The target was the transcription elongation factor GreA, from the Terrabacteria group.

Target sequence: MDKYKKVKFTAEGFERVSAELQELIEVKRPEVIAAVAEARSHGDLRENAAYDVARQDQAMLEKRITELEETLRNAEIMDDGDSDTSIVGMGRTVTVDFDGDEEVYKIVGPAEAQPMKNEISEESPIGSQMKGRRVGDVFTVETPGGPAQITIKSIT

Starting minibinder: SGKPRIGFLIYVFTSSAKLMKANGASDEELREFYEEFRAYLIENGASEKALEEQKQEFLKVLAQ

Co-folded model of the target and the binder:
């Protein structure tokens, strides 16, 4: 990721991702360090699978911590208190209709998005299609089953 | 009308995976997301055909 690029967050998303980082540092890192030390104590390191796994876990954890630190350092927390509530944008909850079915999505930043919990990034293709739209707007997306028509039903 | 919903969910998957890749997610991270979303589609009643469609969309994302 570009070092100078700001990463948009909702206030709630910033808090959640910050808590994730803190848990990695305060809980997971000591566990991984202990696992490396434990594996190291059990004999020949040349053929110690537990040591190899523990070192791999440590490297993956440190990479994740570094990534989250950089992401949060570049965070731009979006204040939705002054934004136009009649259009889709960061922090808004949008009800969409697709061929008679409804889904509710919250529009969030890229680092906090959880699509299976109905939080989608405004930077994603679907989020960008919704951004700036108003209640009643209609657009089409291409799905494997063919084009699907999406209607914005409500914005809150 | 559950069929259009599954197609839309596959589009949400594909959209999210494309963004993850653009932001530097590794193939391993993308595969993990794919498997989690596949389980989500199953919970939502996706057919074998729909799951294959999701797989094909995923393979396209990996290849871009």
């Amino acid at each position: 990721m570009d070092k100078y690029k700001k990463v948009k967050f909702t206030a709630e998303g910033f808090e959640r991702v910050s808590a994730e980082l803190q848990e990695l540092i305060e809980v997971k890192r000591p566990e991984v360090i202990a696992a490396v030390a434990e594996a190291r104590s059990h004999g020949d390191l040349r053929e110690n699978a537990a040591y190899d796994v523990a070192r791999q876990d440590q490297a993956m954890l440190e990479k994740r911590i570094t990534e989250l630190e950089e992401t949060l350092r570049n965070a731009e927390i979006m204040d939705d208190g002054d934004s136009d509530t009649s259009i889709v944008g960061m922090g808004r909850t949008v009800t969409v209709d697709f061929d008679g079915d409804e889904e509710v999505y919250k529009i969030v930043g890229p680092a906090e998005a959880q699509p299976m919990k109905n939080e989608i990034s405004e930077e994603s293709p679907i989020g960008s299609q919704m951004k700036g739209r108003r209640v009643g707007d209609v657009f089409t997306v291409e799905t494997p089953g063919g084009p699907a028509q999406i209607t914005i039903k409500s914005i809150t | 009308s559950g069929k259009p919903r599954i197609g839309f969910l596959i589009y949400v998957f594909t959209s999210s995976a494309k963004l993850m890749k653009a932001n530097g997610a590794s193939d391993e991270e993308l595969r993990e997301f794919y498997e989690e979303f596949r389980a989500y589609l199953i919970e939502n009643g996706a057919s074998e055909k729909a799951l294959e469609e999701q797989k094909q969309e995923f393979l396209k994302v990996l290849a871009q």

All structures and outcomes here came from computational predictions assessed at the interface, and none was measured.

Following K to G at position 3 and N to K at position 23, the binder was predicted to bind more strongly. Position 3, in a loop, made no lasting contact either way. On helix 1, N23 had only grazed target P110, whereas K23 formed a salt bridge with target E123, though near the like charge of target K5. Binder L19 lost its contact with P110. The trial could not apportion the gain, and both mutations entered the baseline.

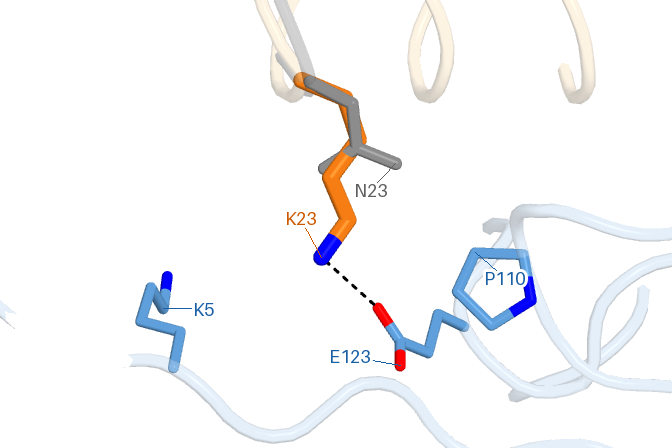
N to K at position 23, with the old side chain gray, the new one orange, and target K5, P110 and E123 blue. Throughout, dashed lines are the polar contacts of just the one model drawn; the text counts only contacts that most of the models share.

Consider E to Q at position 32, which left predicted binding about the same. Neither side chain on helix 2 engaged the target steadily, so the charge presumably mattered little. The baseline kept E32.

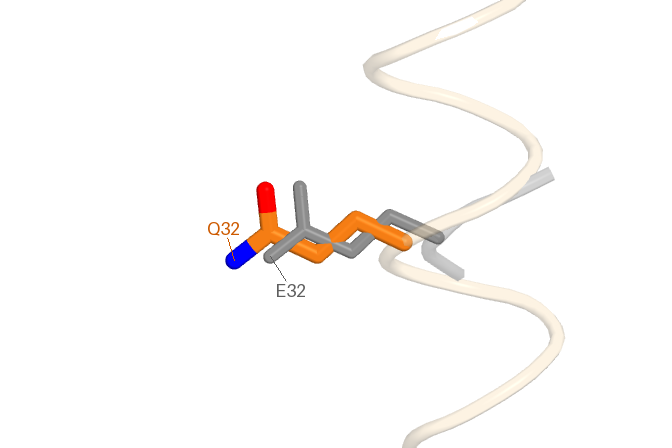
E to Q at position 32, with no target residue near enough to draw.

The modeled complex suggested that E to V at position 57 made little difference to binding. On helix 3, E57 had rested against target P144, and valine gave up that contact, which was apparently dispensable. The mutation was not kept.

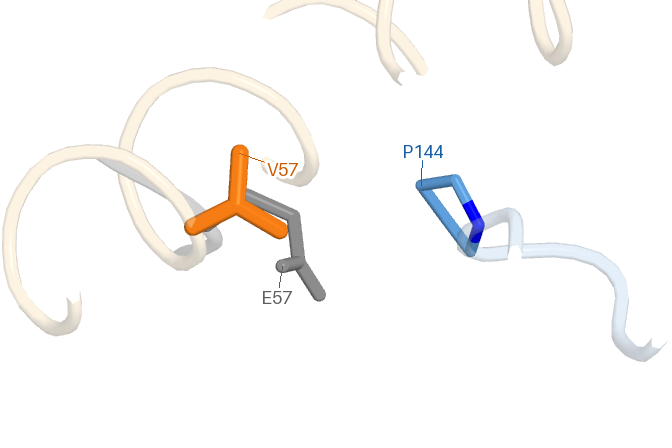
E to V at position 57, with target P144.

Following F to Y at position 8 and E to Y at position 36, predicted binding was far weaker, and the variant could not be placed reliably. In the baseline, F8 on helix 1 sat among target V96, F98, Y105, I126 and I150, while E36 on helix 2 lay against target M116. Burying a hydroxyl in the hydrophobic patch around F8 could be costly, but neither mutation was tested alone. Both were dropped.

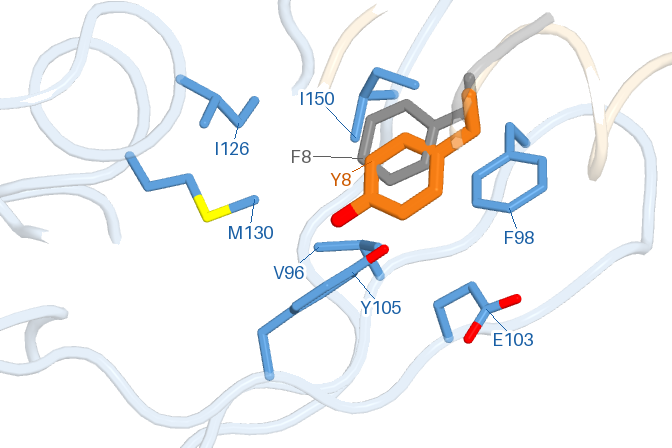
F to Y at position 8, laid onto the baseline pose, with target residues including F98, Y105 and I126.

Take G to F at position 7 with E to Y at position 36, a pair that hurt predicted binding. On helix 1, G7 had skimmed target T143 and P144, and the new ring lay against P144 and G145. Y36 still met target M116, and binder L19 regained target P110. These contacts did not explain the loss, and the baseline stood.

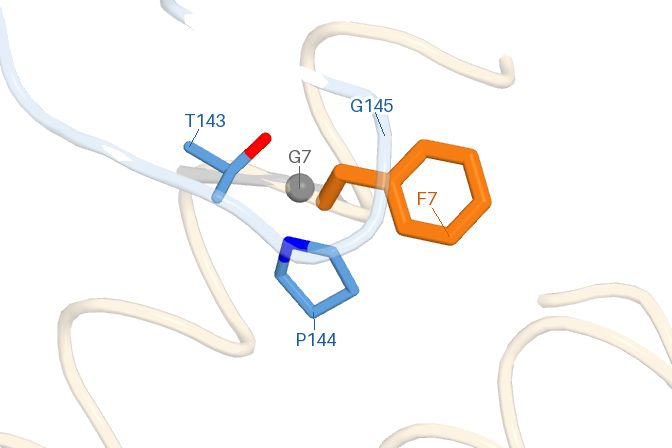
G to F at position 7, with target T143, P144 and G145.

The model indicated that R to N at position 5 tightened binding, and this became the baseline. The loop arginine had leaned on target F98 and D101 and formed a salt bridge with E103. Asparagine kept that packing and replaced the bridge with hydrogen bonds, to D101 and, through its own backbone, to E103. Binder F8, V12 and K18 picked up target E103, Y105 and P125 respectively, while binder P4 lost target D99 and F8 lost I150. The shorter polar side chain may have seated the binder better against the target's strands.

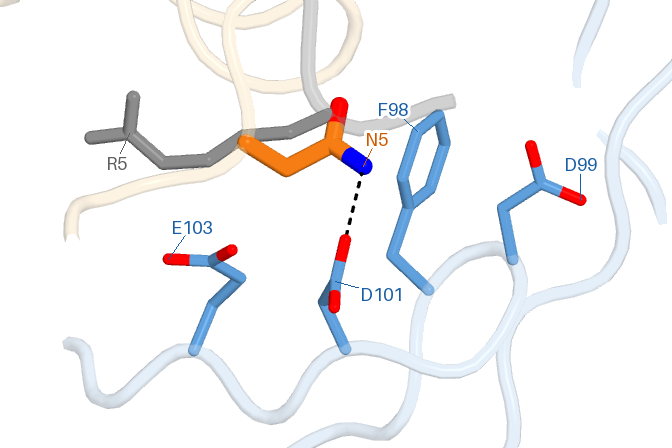
R to N at position 5, with target F98, D99, D101 and E103.

After L to H at position 19, the binder was expected to bind about as strongly as before. Both helix 1 side chains lay against target E123 and S124, a polar stretch of loop that seemed to accept either. L19 stayed.

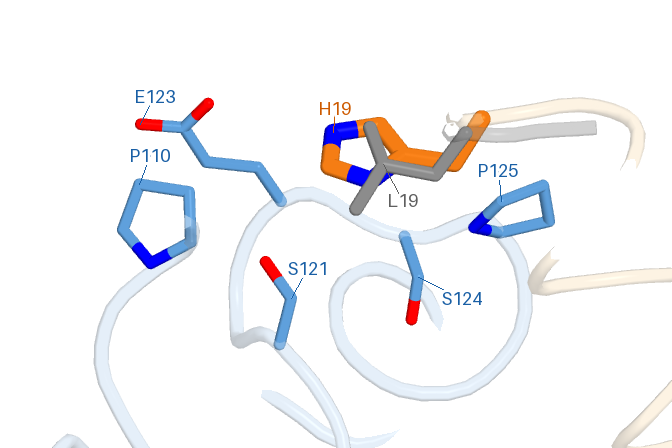
L to H at position 19, with target residues including E123 and S124.

Next came S to W at position 15 and E to I at position 57, which badly hurt predicted binding and left no trustworthy pose. On helix 1, S15 had nestled against target P125 and I126, hydrogen bonding to the I126 backbone, while E57 met target P144. Since position 57 had tolerated valine, crowding by tryptophan was the likelier cause, though it was not isolated. Neither mutation was kept.

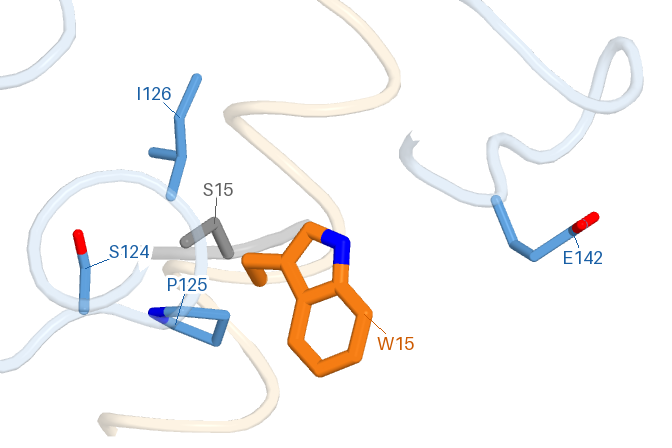
S to W at position 15, with target S124, P125, I126 and E142.

Modeling suggested that F to W at position 8 with S to L at position 15 greatly loosened binding, again without a reliable placement. Both mutations enlarged side chains that had lain against target I126, and leucine could not offer serine's hydroxyl. Either might have spoiled the fit, and the baseline was unchanged.

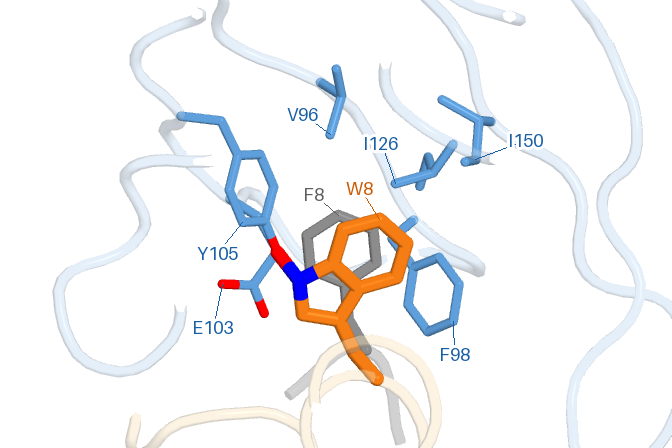
F to W at position 8, with target residues including V96, F98, Y105 and I126.

Following Y to V at position 11 and E to Q at position 32, the binder was predicted to bind more strongly, and both mutations were carried forward. On helix 1, Y11 had contacted target I126 and V141, and valine kept only V141. Binder N5, F8 and V12 gained packing against target E103, I150 and P115 respectively, while binder F33 lost target M116. Q32 merely brushed target M60 and had been neutral alone on an earlier baseline. Valine was therefore the likelier contributor, perhaps because its smaller bulk let the helix settle.

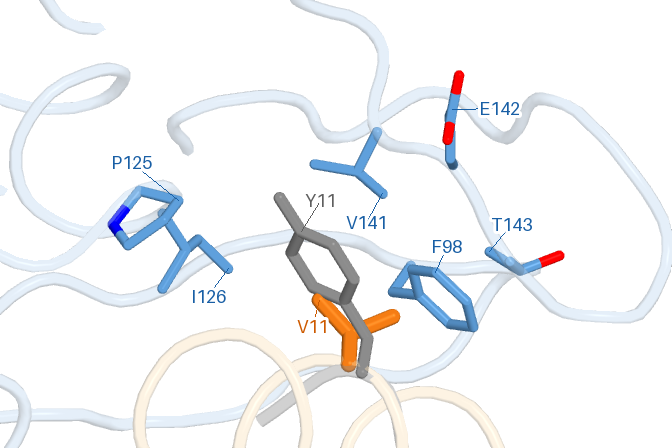
Y to V at position 11, with target residues including I126 and V141.

Consider K to N at position 23, a reversal that left predicted binding about the same. Asparagine made no lasting contact, losing both the salt bridge to target E123 and the proximity to target K5. Attraction and repulsion may have roughly canceled, which cautioned against crediting that bridge for the first trial's gain. K23 stayed.

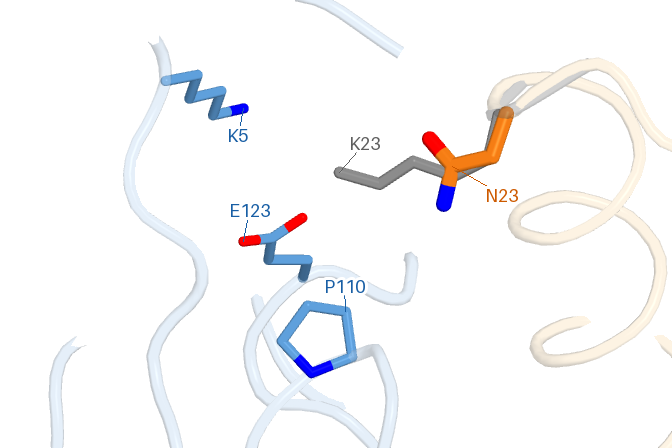
K to N at position 23, with target K5, P110 and E123.

The modeled complex suggested that E to P at position 28 scarcely changed binding. E28 had only grazed target Q56, proline made no steady contact, and binder N5 lost its packing against target E103. Proline often disrupts helices but seemed tolerable at this peripheral site on helix 2. It was not adopted.

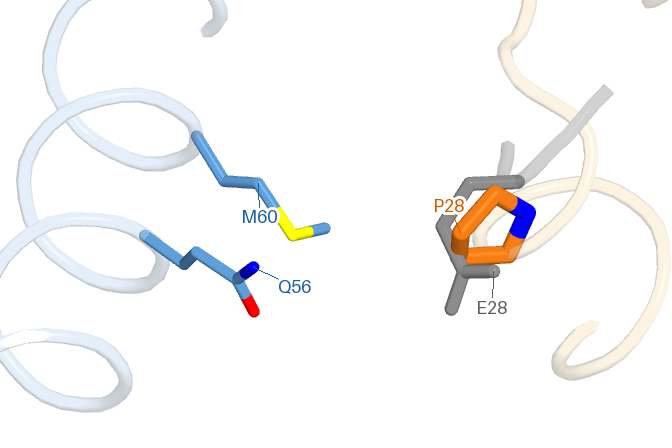
E to P at position 28, with target Q56 and M60.

With K to Q at position 23, predicted binding was about as strong as before. Glutamine brushed target P110 and gave up the charged interactions with target E123 and K5, again suggesting that the salt bridge was optional. The baseline kept lysine.

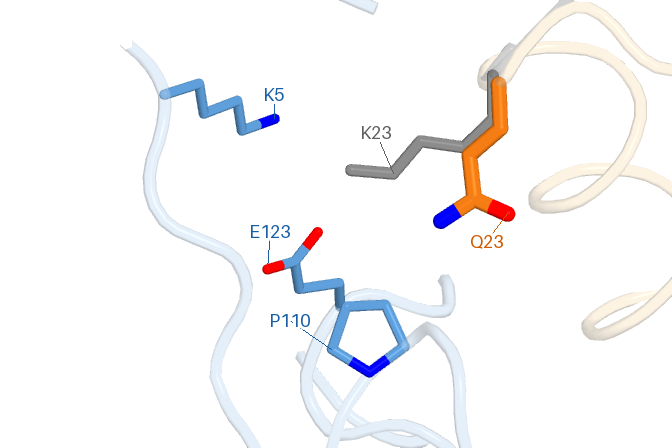
K to Q at position 23, with target K5, P110 and E123.

Take L to F at position 9 with E to D at position 57, which severely hurt predicted binding. On helix 1, L9 had skimmed target Y105, and F9 touched Y105 and E103 only lightly. The shorter D57 barely reached target P144. Binder N5 lost packing against target D101 but gained a hydrogen bond to the F98 backbone, and binder V11 picked up target T143. These modest shifts did not account for so large a loss. Both mutations were discarded.

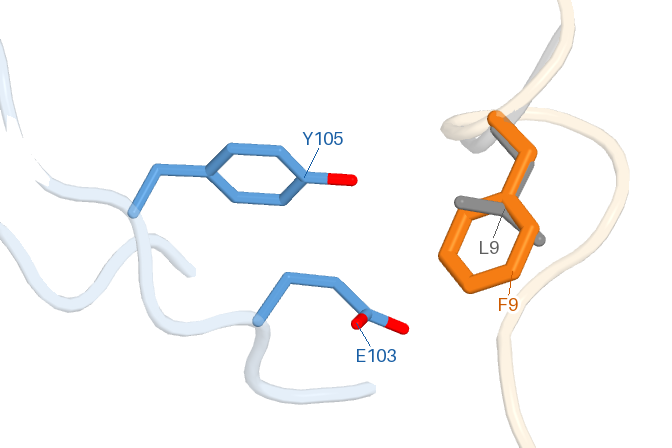
L to F at position 9, with target E103 and Y105.

The model indicated that K to L at position 23 with F to V at position 37 loosened binding. L23 traded the salt bridge for a glancing contact with target P110, while V37 on helix 2 still met target M116. Binder N5, I10 and V11 lost packing against target D101, P144 and V141 respectively, although binder L9, V11 and L19 found new partners. Since position 23 had tolerated losing its charge, removing the F37 ring was a plausible but unproven cause. The baseline stood.

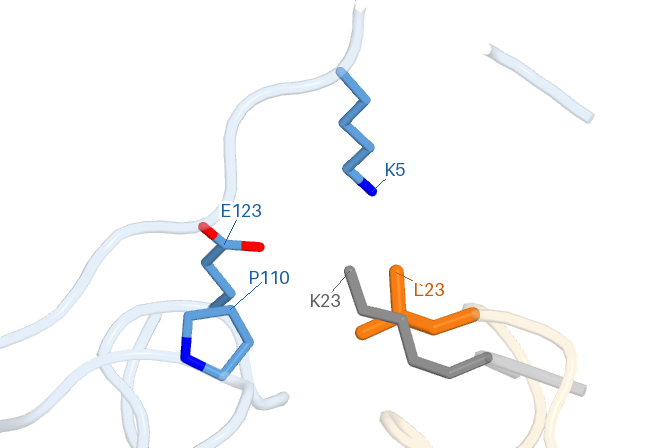
K to L at position 23, with target K5, P110 and E123.

Following S to N at position 1 and S to F at position 15, predicted binding was far weaker. The terminal residue lost only a faint contact with target D101. F15 still lay against target P125 and I126 but lacked serine's hydrogen bonds to S124 and the I126 backbone. Binder F8, V11 and K18 also lost target I150, V141 and P125 respectively, with V11 now meeting F98 and T143. Every enlargement at position 15 had accompanied a large loss, suggesting a tight polar site, though always alongside another mutation. The pair was dropped.

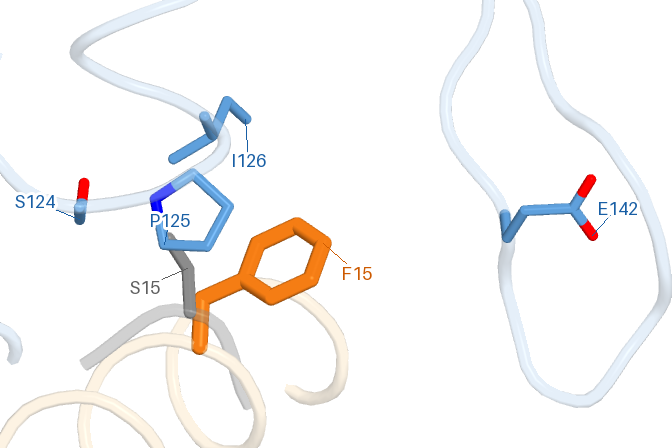
S to F at position 15, with target S124, P125, I126 and E142.

Then came I to T at position 10, which hurt predicted binding and was not kept. Both helix 1 side chains met target P144, and binder E36 and F37 even gained target M116 and P115 respectively. The contacts alone did not explain the loss, but a polar threonine probably suited the nonpolar proline ring less well.

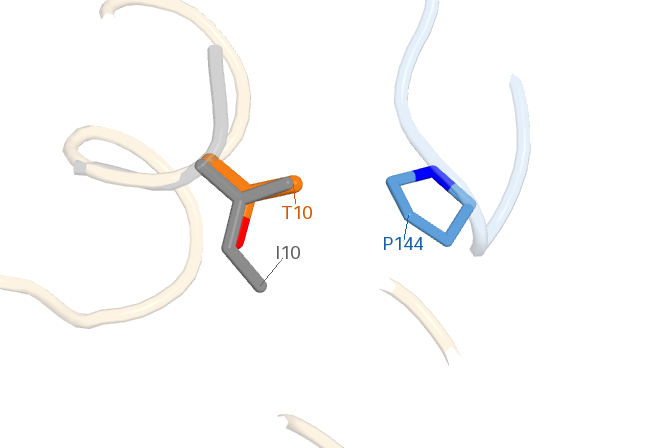
I to T at position 10, with target P144.

The best design came from the tenth trial and carried G3, N5, V11, K23 and Q32. It was predicted to bind far better than the start, with a confidently modeled interface.

Its sequence: SGGPNIGFLIVVFTSSAKLMKAKGASDEELRQFYEEFRAYLIENGASEKALEEQKQEFLKVLAQ

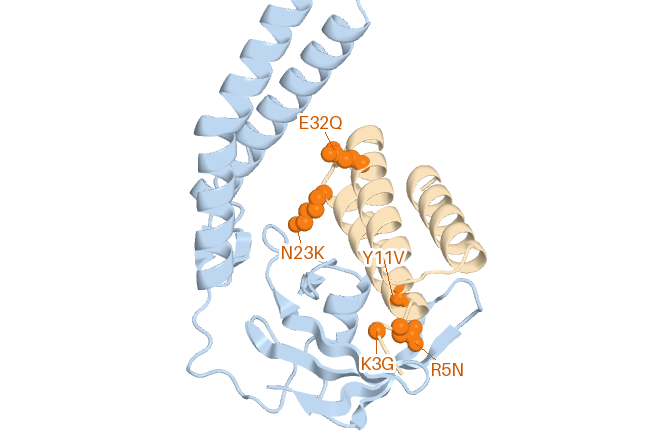
The final complex, with the target pale blue, the binder pale orange, and side chains that differ from the start as orange spheres.

The predictions favored an interface built on binder helix 1 and the loop before it. They preferred phenylalanine at position 8 in the hydrophobic patch around target F98, Y105 and I126, and a small, hydrogen-bonding serine at position 15 against target S124 to I126. Position 5 did better as an asparagine bonded to target D101 and E103, position 10 as a nonpolar side chain against target P144, and position 11 probably as a compact hydrophobic one against target V141. On binder helix 2, the aromatic F33, F37 and Y40 covered target P115 and M116.

Binder positions 19, 23, 28, 32 and 57 tolerated the single mutations tried. The predictions argued against threonine at position 10 and, on the less certain evidence of paired mutations, against enlarging positions 7, 8, 9 or 15, placing tyrosine at position 36, or shrinking F37.